A phenylalanine, set in a loop between a proline and a histidine, is the landmark of this site on the target, a non-heme iron oxygenase ferredoxin subunit. The binder is an antibody Fv with chains VH and VL, and numbering runs sequentially along each chain.

Target sequence: MAIAEHTIQFLCPTSEVTPDCPKRVELADHPPLAIFNLNGEFHVTDDTCTHGEASLCDGEIVGDVVECPFHQGAFDIRTGEAVGAPCVVNLKTYPVVIENGIVGIRLGQ

Starting design: VH: QVQLQQSGPELVKPGASVKMSCKASGYNFLFSMMGWVKQRTGQGLEWIGEIAFLFGLTYYNEKFKDKATLTADKSSNTAYMQLSSLTSEDSAVYFCARWVMVRKKMESYWGQGTTVTVSS VL: DIELTQSPASLSASVGETVTITCRASGNVRNRLAWYQQKQGKSPQLLVYKATYLKDGVPSRFSGSGSGTQYSLKINSLQPEDFGSYYCQHYSRGPIYTFGGGTKLEIK

A model of the two together, with the target as the first chain:
């Protein structure tokens, strides 16, 4: 059995991300990430809107959807799917791991 | 320090094409966009379009879609705009501009402008 | 497309006066509206974004207001360095980054 090695990148405590307050995390060698708390479920995406140079952590969240603060463009937070024009390119999402109350992601996916 | 450095002035004949550049420094170019703005002498500002470097996507003002072509070279952190089929109406200053929204604050960064003069 | 109609086209005022420049959008831009100052021969500089937020470093005599389709830039206690042109801009939707026609402010 060949097992691919995945690095877990820890981002922040779960307590720092509330449903009304997504968290932007900067990494040294990676685009910035956005952490969302959807009713206790944590989701991580790229933080930069695919249509404009804008942080999605500054966007309005309605249900499972975040709207870009520059445009009407919108994304499904759980899947990264672009669901509102003018956005047509999906966000990259990252598999989430919760360990000891800390949000992490698997890099390389 | 964010800096946008544009190519020098151009004197061109009607019917020709011109290509100008905007070299970016002081930030991560890969995840950014570059916009372009036209300003005729004594007149207002017109947004031409923008290009997203990571995805290669371009967005044009309908008025300029048959006039301007936006490209980019990621390896040199340089955006380009080509204007085709030049007329006297294309004589203007052309700015490259970058708009950013991060941490609830907006920033705009502008090049110094490239003057294009179309003369017969 | 959402157009911006800016008024007045030109304005003369004395140092110390308060002036207001207006910007009417042909559709709701949901406070995705910015104001710029441009000095002769220079690039535009951002003053206000999201209709009411003052960019860091901009003097507090500048303020933005409005919502929906009606927006204003107010300059209290006009100073000599406020001479120049002012533009509103929406960044809502198509075409995004649409500018108003501008207001030339001359100091008496």
């Amino acid at each position: 059995m060949a097992i691919a090695e995945h690095t877990i990148q820890f981002l922040c405590p779960t307590s720092e991300v509330t449903p009304d307050c997504p968290k932007r995390v900067e990494l040294a060698d990676h685009p910035p990430l956005a952490i969302f708390n959807l009713n206790g479920e944590f989701h991580v995406t790229d933080d930069t809107c695919t249509h404009g140079e804008a942080s999605l952590c500054d966007g309005e969240i309605v249900g499972d959807v975040v709207e870009c603060p520059f445009h009407q463009g919108a994304f499904d937070i759980r899947t990264g799917e672009a669901v509102g024009a003018p956005c047509v390119v999906n966000l990259k999402t990252y598999p989430v791991v919760i360990e000891n109350g800390i949000v992490g992601i698997r890099l390389g996916q | 320090q964010v800096q946008l450095q544009q190519s020098g002035p151009e004197l061109v004949k009607p019917g020709a094409s011109v290509k100008m550049s905007c070299k970016a420094s002081g930030y991560n170019f890969l995840f950014s966009m570059m916009g372009w703005v036209k300003q005729r002498t004594g007149q207002g500002l017109e947004w031409i379009g923008e290009i997203a470097f990571l995805f290669g996507l371009t967005y044009y003002n309908e008025k300029f879609k048959d006039k301007a072509t936006l490209t980019a070279d990621k390896s040199s952190n340089t955006a380009y705009m080509q204007l085709s089929s030049l007329t006297s109406e294309d004589s203007a200053v052309y700015f490259c501009a970058r708009w950013v929204m991060v941490r609830k604050k907006m920033e705009s960064y502008w090049g110094q402008g490239t003057t294009v003069t179309v003369s017969s | 497309d959402i157009e911006l109609t800016q008024s007045p086209a030109s304005l003369s005022a004395s140092v110390g006066e308060t002036v207001t420049i207006t910007c009417r959008a042909s559709g709701n831009v949901r406070n995705r509206l910015a104001w710029y100052q441009q000095k002769q021969g220079k690039s535009p500089q951002l003053l206000v974004y999201k209709a009411t937020y003052l960019k860091d470093g901009v003097p507090s005599r500048f303020s933005g207001s409005g919502s929906g389709t009606q927006y204003s830039l107010k300059i209290n206690s006009l100073q000599p360095e406020d001479f120049g042109s002012y533009y509103c801009q929406h960044y809502s939707r198509g075409p995004i980054y649409t500018f108003g026609g501008g207001t030339k402010l001359e100091i008496k």

All structures and effects on binding are predictions from modelled interfaces, not measurements. Each trial is compared with the parent sequence, meaning the best design so far.

## Trial 1: VH 57 and VL 97

Q: VH Leu57 rests against target Val89, and VL Tyr97 grazes target Phe70 and His71. What happens with VH L57K and VL Y97R together?

A: The variant is expected to be a weaker binder and is dropped. It has no reliable pose. Charges may be unwelcome beside these uncharged residues, but neither swap can be singled out.

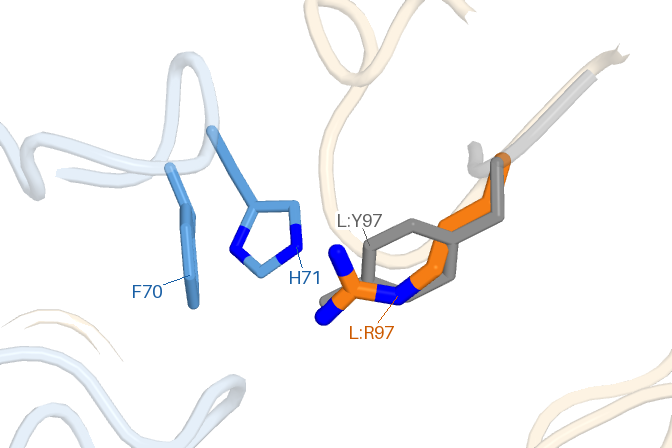
VL Y97R near target Phe70 and His71, overlaid on the parent's pose, with the old side chain gray, the new one orange and target residues blue. Here and below, any dashes link polar atoms that lie close in one sampled model; a bond that most other predictions lack is treated as absent in the text.

## Trial 2: VH 98

Q: VH Arg98, in CDR-H3, forms a salt bridge with target Glu53. What does R98D do?

A: The predicted effect is strongly negative, and the parent sequence stays. No dependable pose emerges, probably because the swap replaces an attraction with two acids that repel.

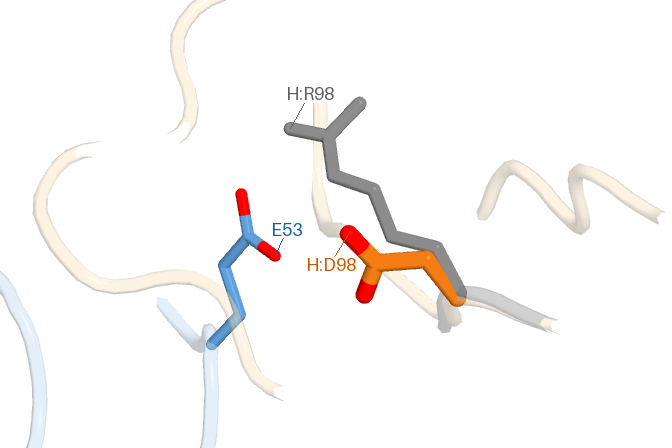
VH R98D near target Glu53, overlaid on the parent's pose.

## Trial 3: VH 55

Q: VH Phe55, in CDR-H2, lies against target Thr50 and Val89. How does F55V fare?

A: The predicted effect is neutral, and the swap is not kept. Valine makes no consistent target contact, which suggests that the ring contributes little here.

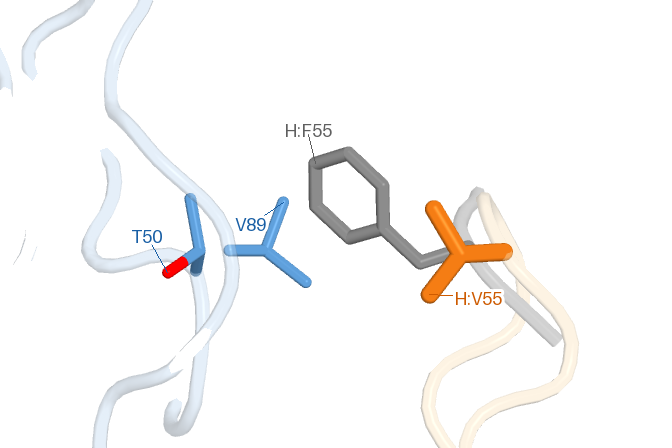
VH F55V with target Thr50 and Val89.

## Trial 4: VH 59

Q: VH Tyr59, also in CDR-H2, leans on target His51. What comes of Y59Q?

A: Predicted binding is about the same, so tyrosine stays. Glutamine still touches His51 and also hydrogen bonds to it, perhaps making up for the lost ring.

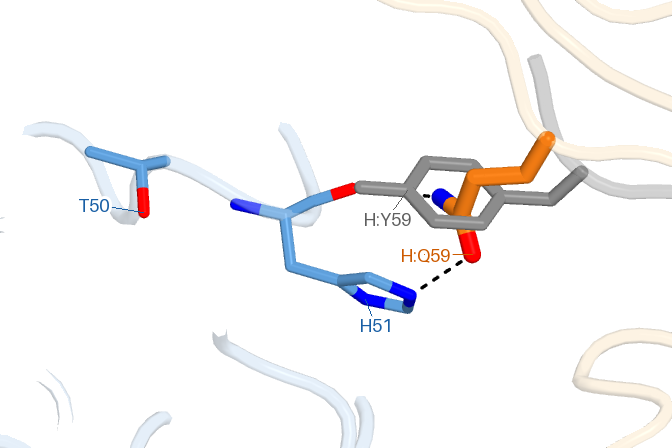
VH Y59Q with target Thr50 and His51.

## Trial 5: VH 101

Q: VH Met101, in CDR-H3, makes backbone-to-backbone hydrogen bonds with target Glu53 and Ser55 and nestles against target Ala54, Pro69 and Phe70. What does M101F do?

A: The variant is expected to be a stronger binder and becomes the parent sequence. Phenylalanine keeps those contacts and also reaches target Asp58. A broad, rigid ring likely fills this mostly nonpolar spot better than flexible methionine.

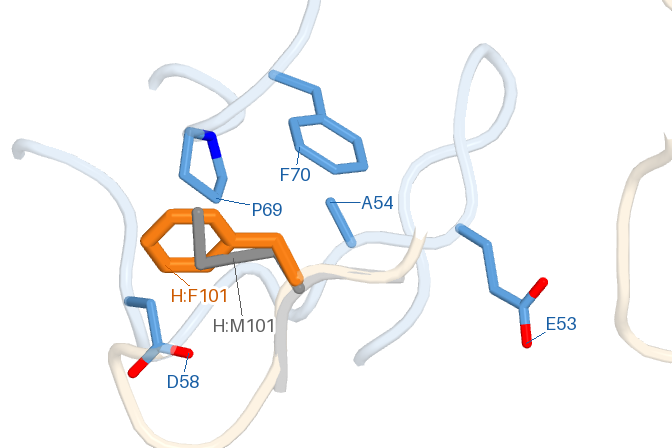
VH M101F with target Glu53, Ala54, Asp58, Pro69 and Phe70.

## Trial 6: VH 102

Q: Next along the loop, VH Val102 touches target Arg24 and Ser55. What is the effect of V102H?

A: The swap is computed to be unfavorable and is set aside. Histidine hydrogen bonds to Arg24 but loses Ser55, while VH Arg103 moves away from Arg24 and loses a salt bridge with target Glu26. The larger side chain may displace this part of the loop.

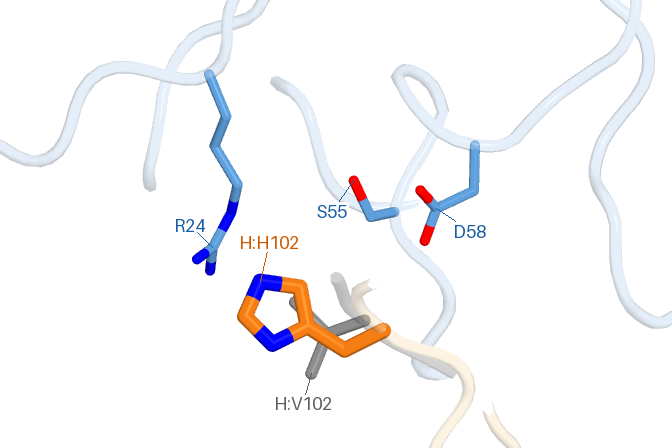
VH V102H with target Arg24, Ser55 and Asp58.

## Trial 7: VH 104

Q: VH Lys104, in CDR-H3, has a hydrogen bond involving backbone with target Asp58. What follows from K104L?

A: The variant is expected to be a much weaker binder, so lysine stays. The complex cannot be modelled with confidence. The listed bond alone does not explain this, but a positive charge near the acidic Asp58 may matter.

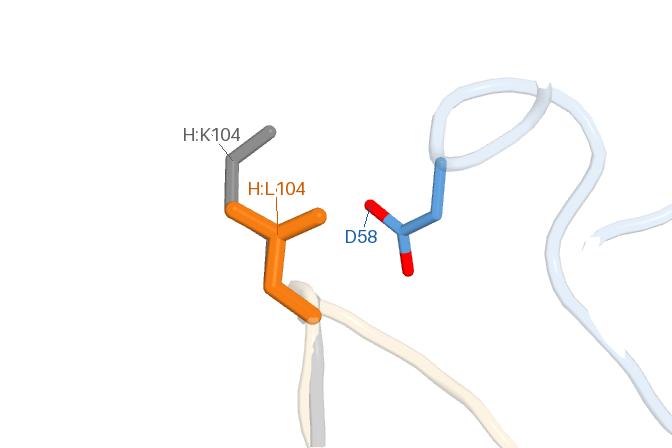
VH K104L with target Asp58.

## Trial 8: VH 32

Q: VH Ser32, in CDR-H1, only brushes target Glu53. How does S32K turn out?

A: The predicted effect is negative, and serine stays. Lysine lies against Glu53 without forming a salt bridge. Elsewhere, VH Leu57 loses target Val89, VL Arg32 loses target Gln72, and VL Tyr97 loses a hydrogen bond to target His71. The long side chain may shift the whole Fv.

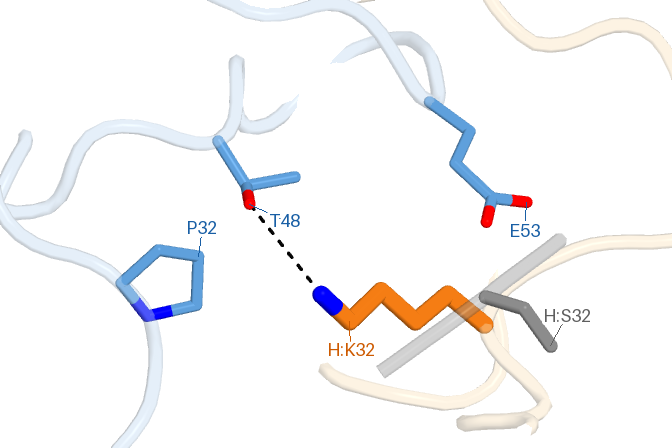
VH S32K with target Pro32, Thr48 and Glu53.

## Trial 9: VH 100

Q: VH Val100, in CDR-H3, sits against target Glu53. What happens with V100N?

A: It is computed to be unfavorable and is not kept. Asparagine still touches Glu53, and VH Leu30 and Phe31 gain contact with target Pro31 and Thr48, respectively. However, VH Met33 loses its backbone hydrogen bond to Glu53, and VL Arg32 loses target Gln72. Valine may hold the loop in a better shape.

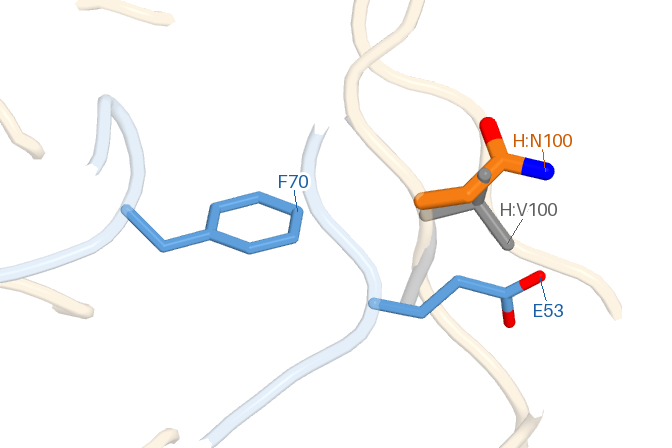
VH V100N with target Glu53 and Phe70.

## Trial 10: VH 104 and VL 92

Q: VH Lys104 hydrogen bonds to target Asp58, and VL Ser92 skims target Phe70, His71 and Gln72. What do VH K104L and VL S92P do together?

A: The predicted effect is strongly negative, and both are discarded. Again there is no trustworthy pose. K104L does this on its own, so the trial shows only that the proline does not rescue it.

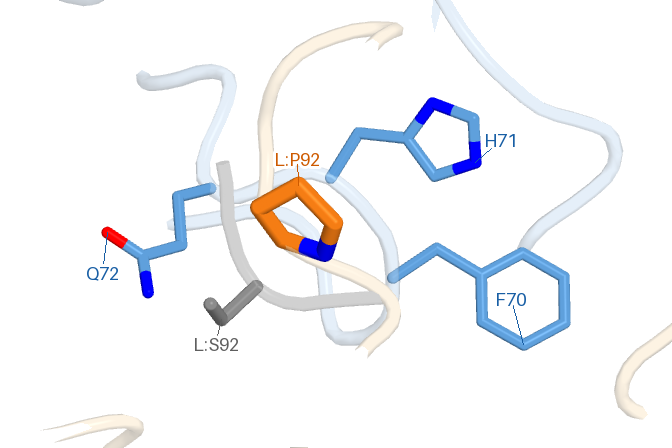
VL S92P near target Phe70, His71 and Gln72, overlaid on the parent's pose.

## Trial 11: VH 32

Q: VH Ser32 has only its faint contact with target Glu53. What does S32T do?

A: The swap is computed to be highly unfavorable, and the parent sequence stands. No reliable pose is found. With lysine also disfavored, the position seems to prefer a small residue, though the contacts do not explain why one added methyl group costs more than a whole lysine.

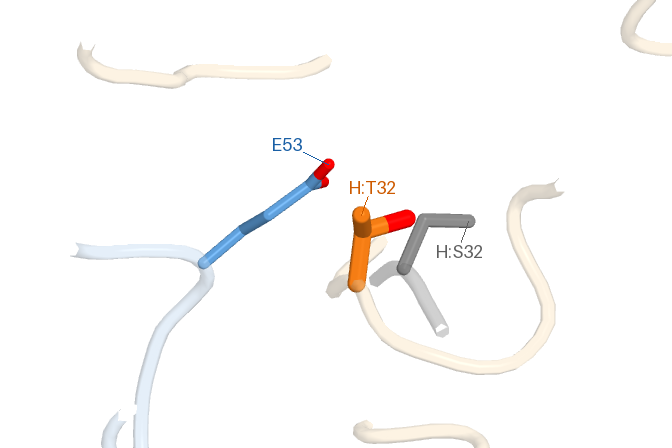
VH S32T near target Glu53, overlaid on the parent's pose.

## Trial 12: VH 101

Q: VH Phe101 pairs its backbone with target Glu53 and Ser55 and rests among target Ala54, Asp58, Pro69 and Phe70. How does F101N fare?

A: The variant is expected to be a far weaker binder and is dropped. Its placement on the target is uncertain. Asparagine could offer the same backbone bonds, so the order of phenylalanine, methionine, then asparagine points to a need for nonpolar bulk.

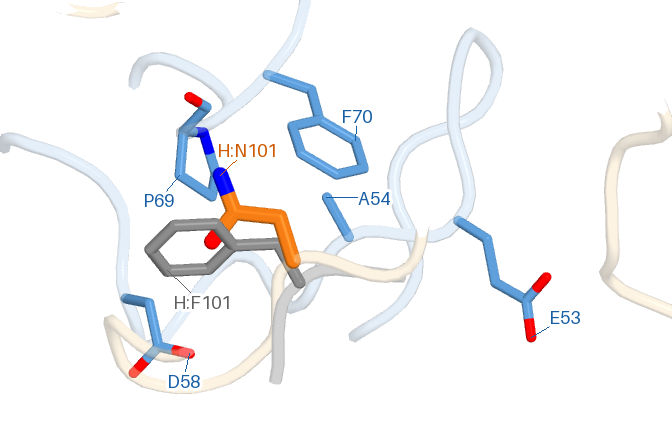
VH F101N near target Glu53, Ala54, Asp58, Pro69 and Phe70, overlaid on the parent's pose.

## Trial 13: VH 59 and VL 30

Q: VH Tyr59 leans on target His51, while VL Arg30, in CDR-L1, forms salt bridges with target Glu60 and Glu67 and touches target Gln72. What comes of VH Y59K with VL R30Q?

A: The predicted effect is negative, and neither swap is kept. Lysine hardly reaches His51, glutamine hydrogen bonds to Gln72 but gives up the salt bridges, and VH Leu57 loses target Val89. The lost charge pairing is a plausible cause, but the swaps are not tested separately.

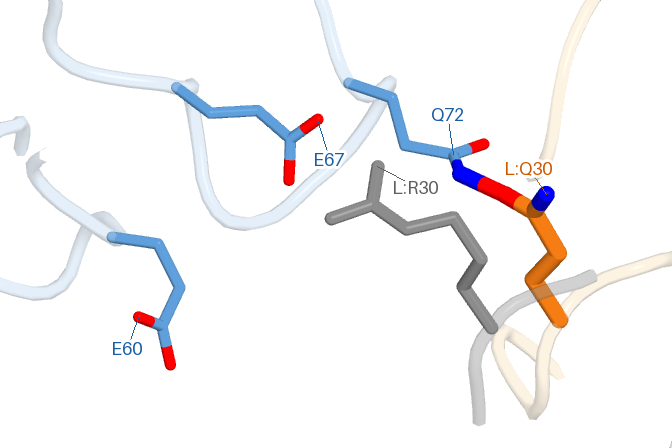
VL R30Q with target Glu60, Glu67 and Gln72.

## Trial 14: VL 32 and VL 91

Q: VL Arg32, in CDR-L1, forms a salt bridge with target Glu67, hydrogen bonds to the backbone of target Pro69 and touches target Gln72. VL Tyr91, in CDR-L3, lies against target Phe70. What do R32K and Y91P do together?

A: The pair is computed to be favorable, and both swaps enter the parent sequence. Lysine keeps the salt bridge, hydrogen bonds to the backbone of target Cys68 and His71, and fits against Pro69, Phe70 and His71. Proline still touches Phe70. VL Asn28 gains a backbone hydrogen bond to Gln72, while VL Tyr97 loses His71. The smaller residues may let this target loop settle closer, though the credit belongs to the pair.

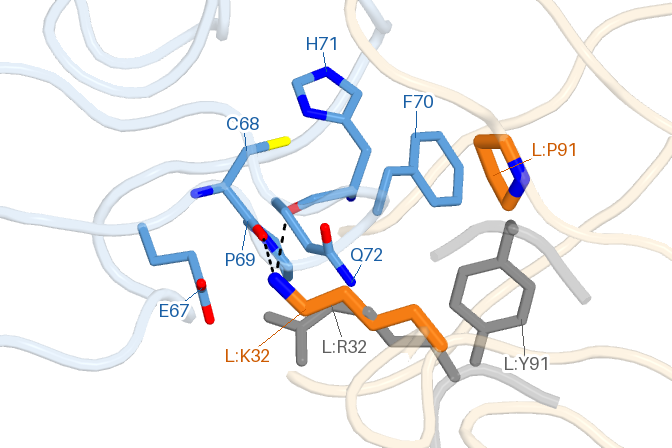
VL R32K and Y91P with target Glu67, Cys68, Pro69, Phe70, His71 and Gln72.

## Trial 15: VH 103

Q: VH Arg103, in CDR-H3, has a backbone hydrogen bond with target Asp58 and lies near the like charge of target Arg24. What is the effect of R103N?

A: Predicted binding is essentially unchanged, so arginine stays. Asparagine keeps the hydrogen bond and removes the close pairing of positive charges, which apparently costs little overall.

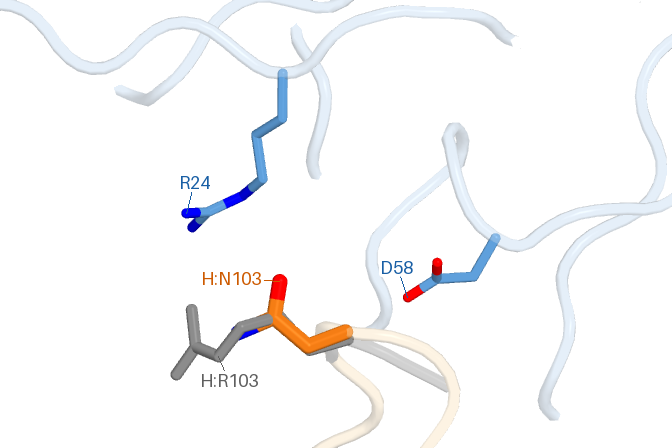
VH R103N with target Arg24 and Asp58.

## Trial 16: VH 33 and VH 102

Q: VH Met33, in CDR-H1, covers target Gly52 and Glu53, with a backbone hydrogen bond to the latter. VH Val102 touches target Arg24 and Ser55. What happens with M33V and V102K?

A: The pair is computed to be very unfavorable and is discarded. VH Val33 holds on to Glu53 but loses Gly52, and VH Lys102 trades valine's snug contacts for a positive charge beside Arg24. Repulsion and poorer packing may both contribute.

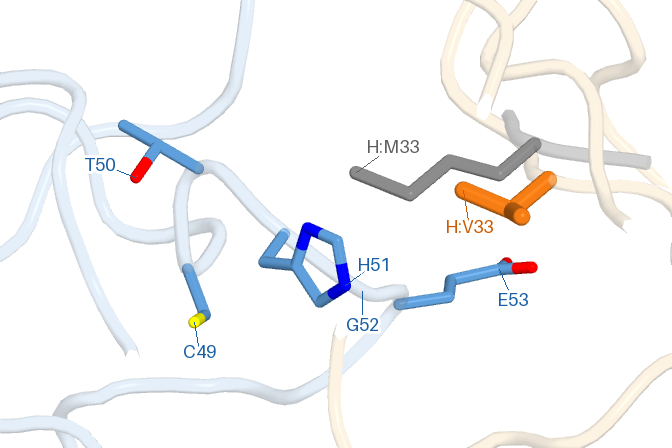
VH M33V with target Cys49, Thr50, His51, Gly52 and Glu53.

## Trial 17: VH 54

Q: VH Leu54, in CDR-H2, just grazes target Pro31. What does L54W do?

A: The predicted effect is positive, and the swap joins the parent sequence. Tryptophan rests against Pro31, and VH Ser32 gains a hydrogen bond to target Glu53. Aromatic faces suit proline rings, and the larger side chain probably closes a gap.

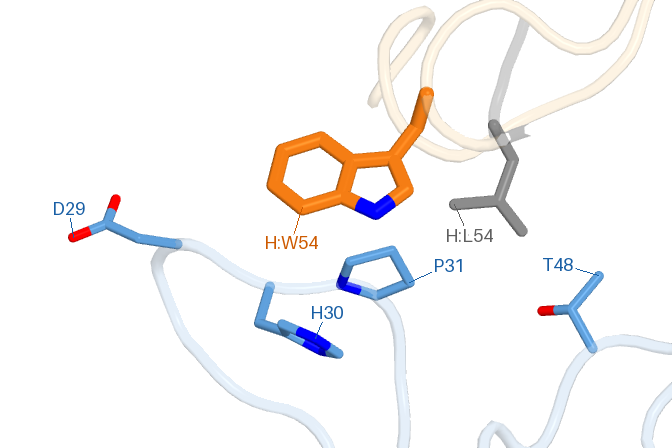
VH L54W with target Asp29, His30, Pro31 and Thr48.

## Trial 18: VH 55

Q: VH Phe55 now lies against target Pro31 and Thr48. How does F55Y turn out?

A: The swap is computed to be roughly neutral, and phenylalanine stays. Tyrosine touches target Asp46 instead. Since valine also makes little difference in an earlier parent, this position appears tolerant.

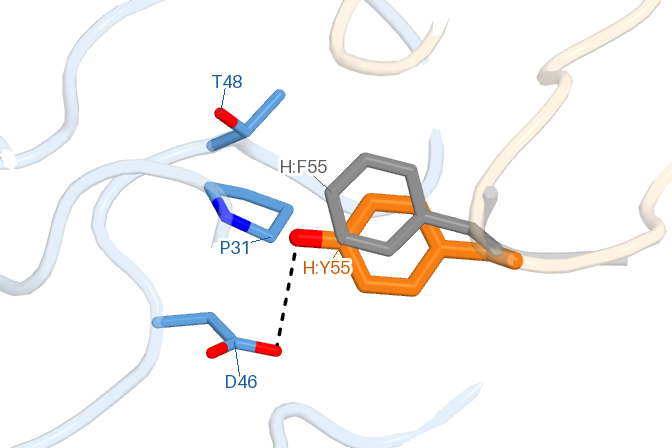
VH F55Y with target Pro31, Asp46 and Thr48.

## What the predictions favor

The best design carries VH L54W and M101F with VL R32K and Y91P. It is expected to be a much stronger binder than the starting design, and its interface is modelled with confidence.

Final design: VH: QVQLQQSGPELVKPGASVKMSCKASGYNFLFSMMGWVKQRTGQGLEWIGEIAFWFGLTYYNEKFKDKATLTADKSSNTAYMQLSSLTSEDSAVYFCARWVFVRKKMESYWGQGTTVTVSS VL: DIELTQSPASLSASVGETVTITCRASGNVRNKLAWYQQKQGKSPQLLVYKATYLKDGVPSRFSGSGSGTQYSLKINSLQPEDFGSYYCQHPSRGPIYTFGGGTKLEIK

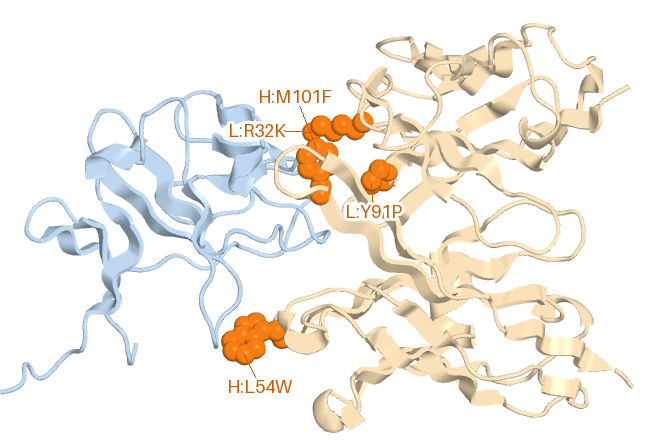
The final complex, with the target pale blue, the binder pale orange and the side chains that differ from the start as orange spheres.

The predictions favor an interface built around CDR-H3. An aromatic ring at VH 101 fits against target Ala54, Pro69 and Phe70 while its backbone pairs with target Glu53 and Ser55, and valines suit the flanking VH 100 and 102. Toward the edge, tryptophan at VH 54 covers target Pro31.

They also favor positive charges facing the target's acids: VH Arg98 at Glu53, VH Lys104 near Asp58 and, on evidence from paired swaps only, VL Arg30 at Glu60 and Glu67. VL Lys32, together with VL Pro91, suits the target stretch from Glu67 to His71. VH 55, 59 and 103 accept the single swaps tried with little predicted change.

The changes to avoid are an acid at VH 98, leucine at VH 104, asparagine at VH 100 or 101, and larger residues in place of VH Ser32 or Val102, probably including a positive charge aimed at target Arg24.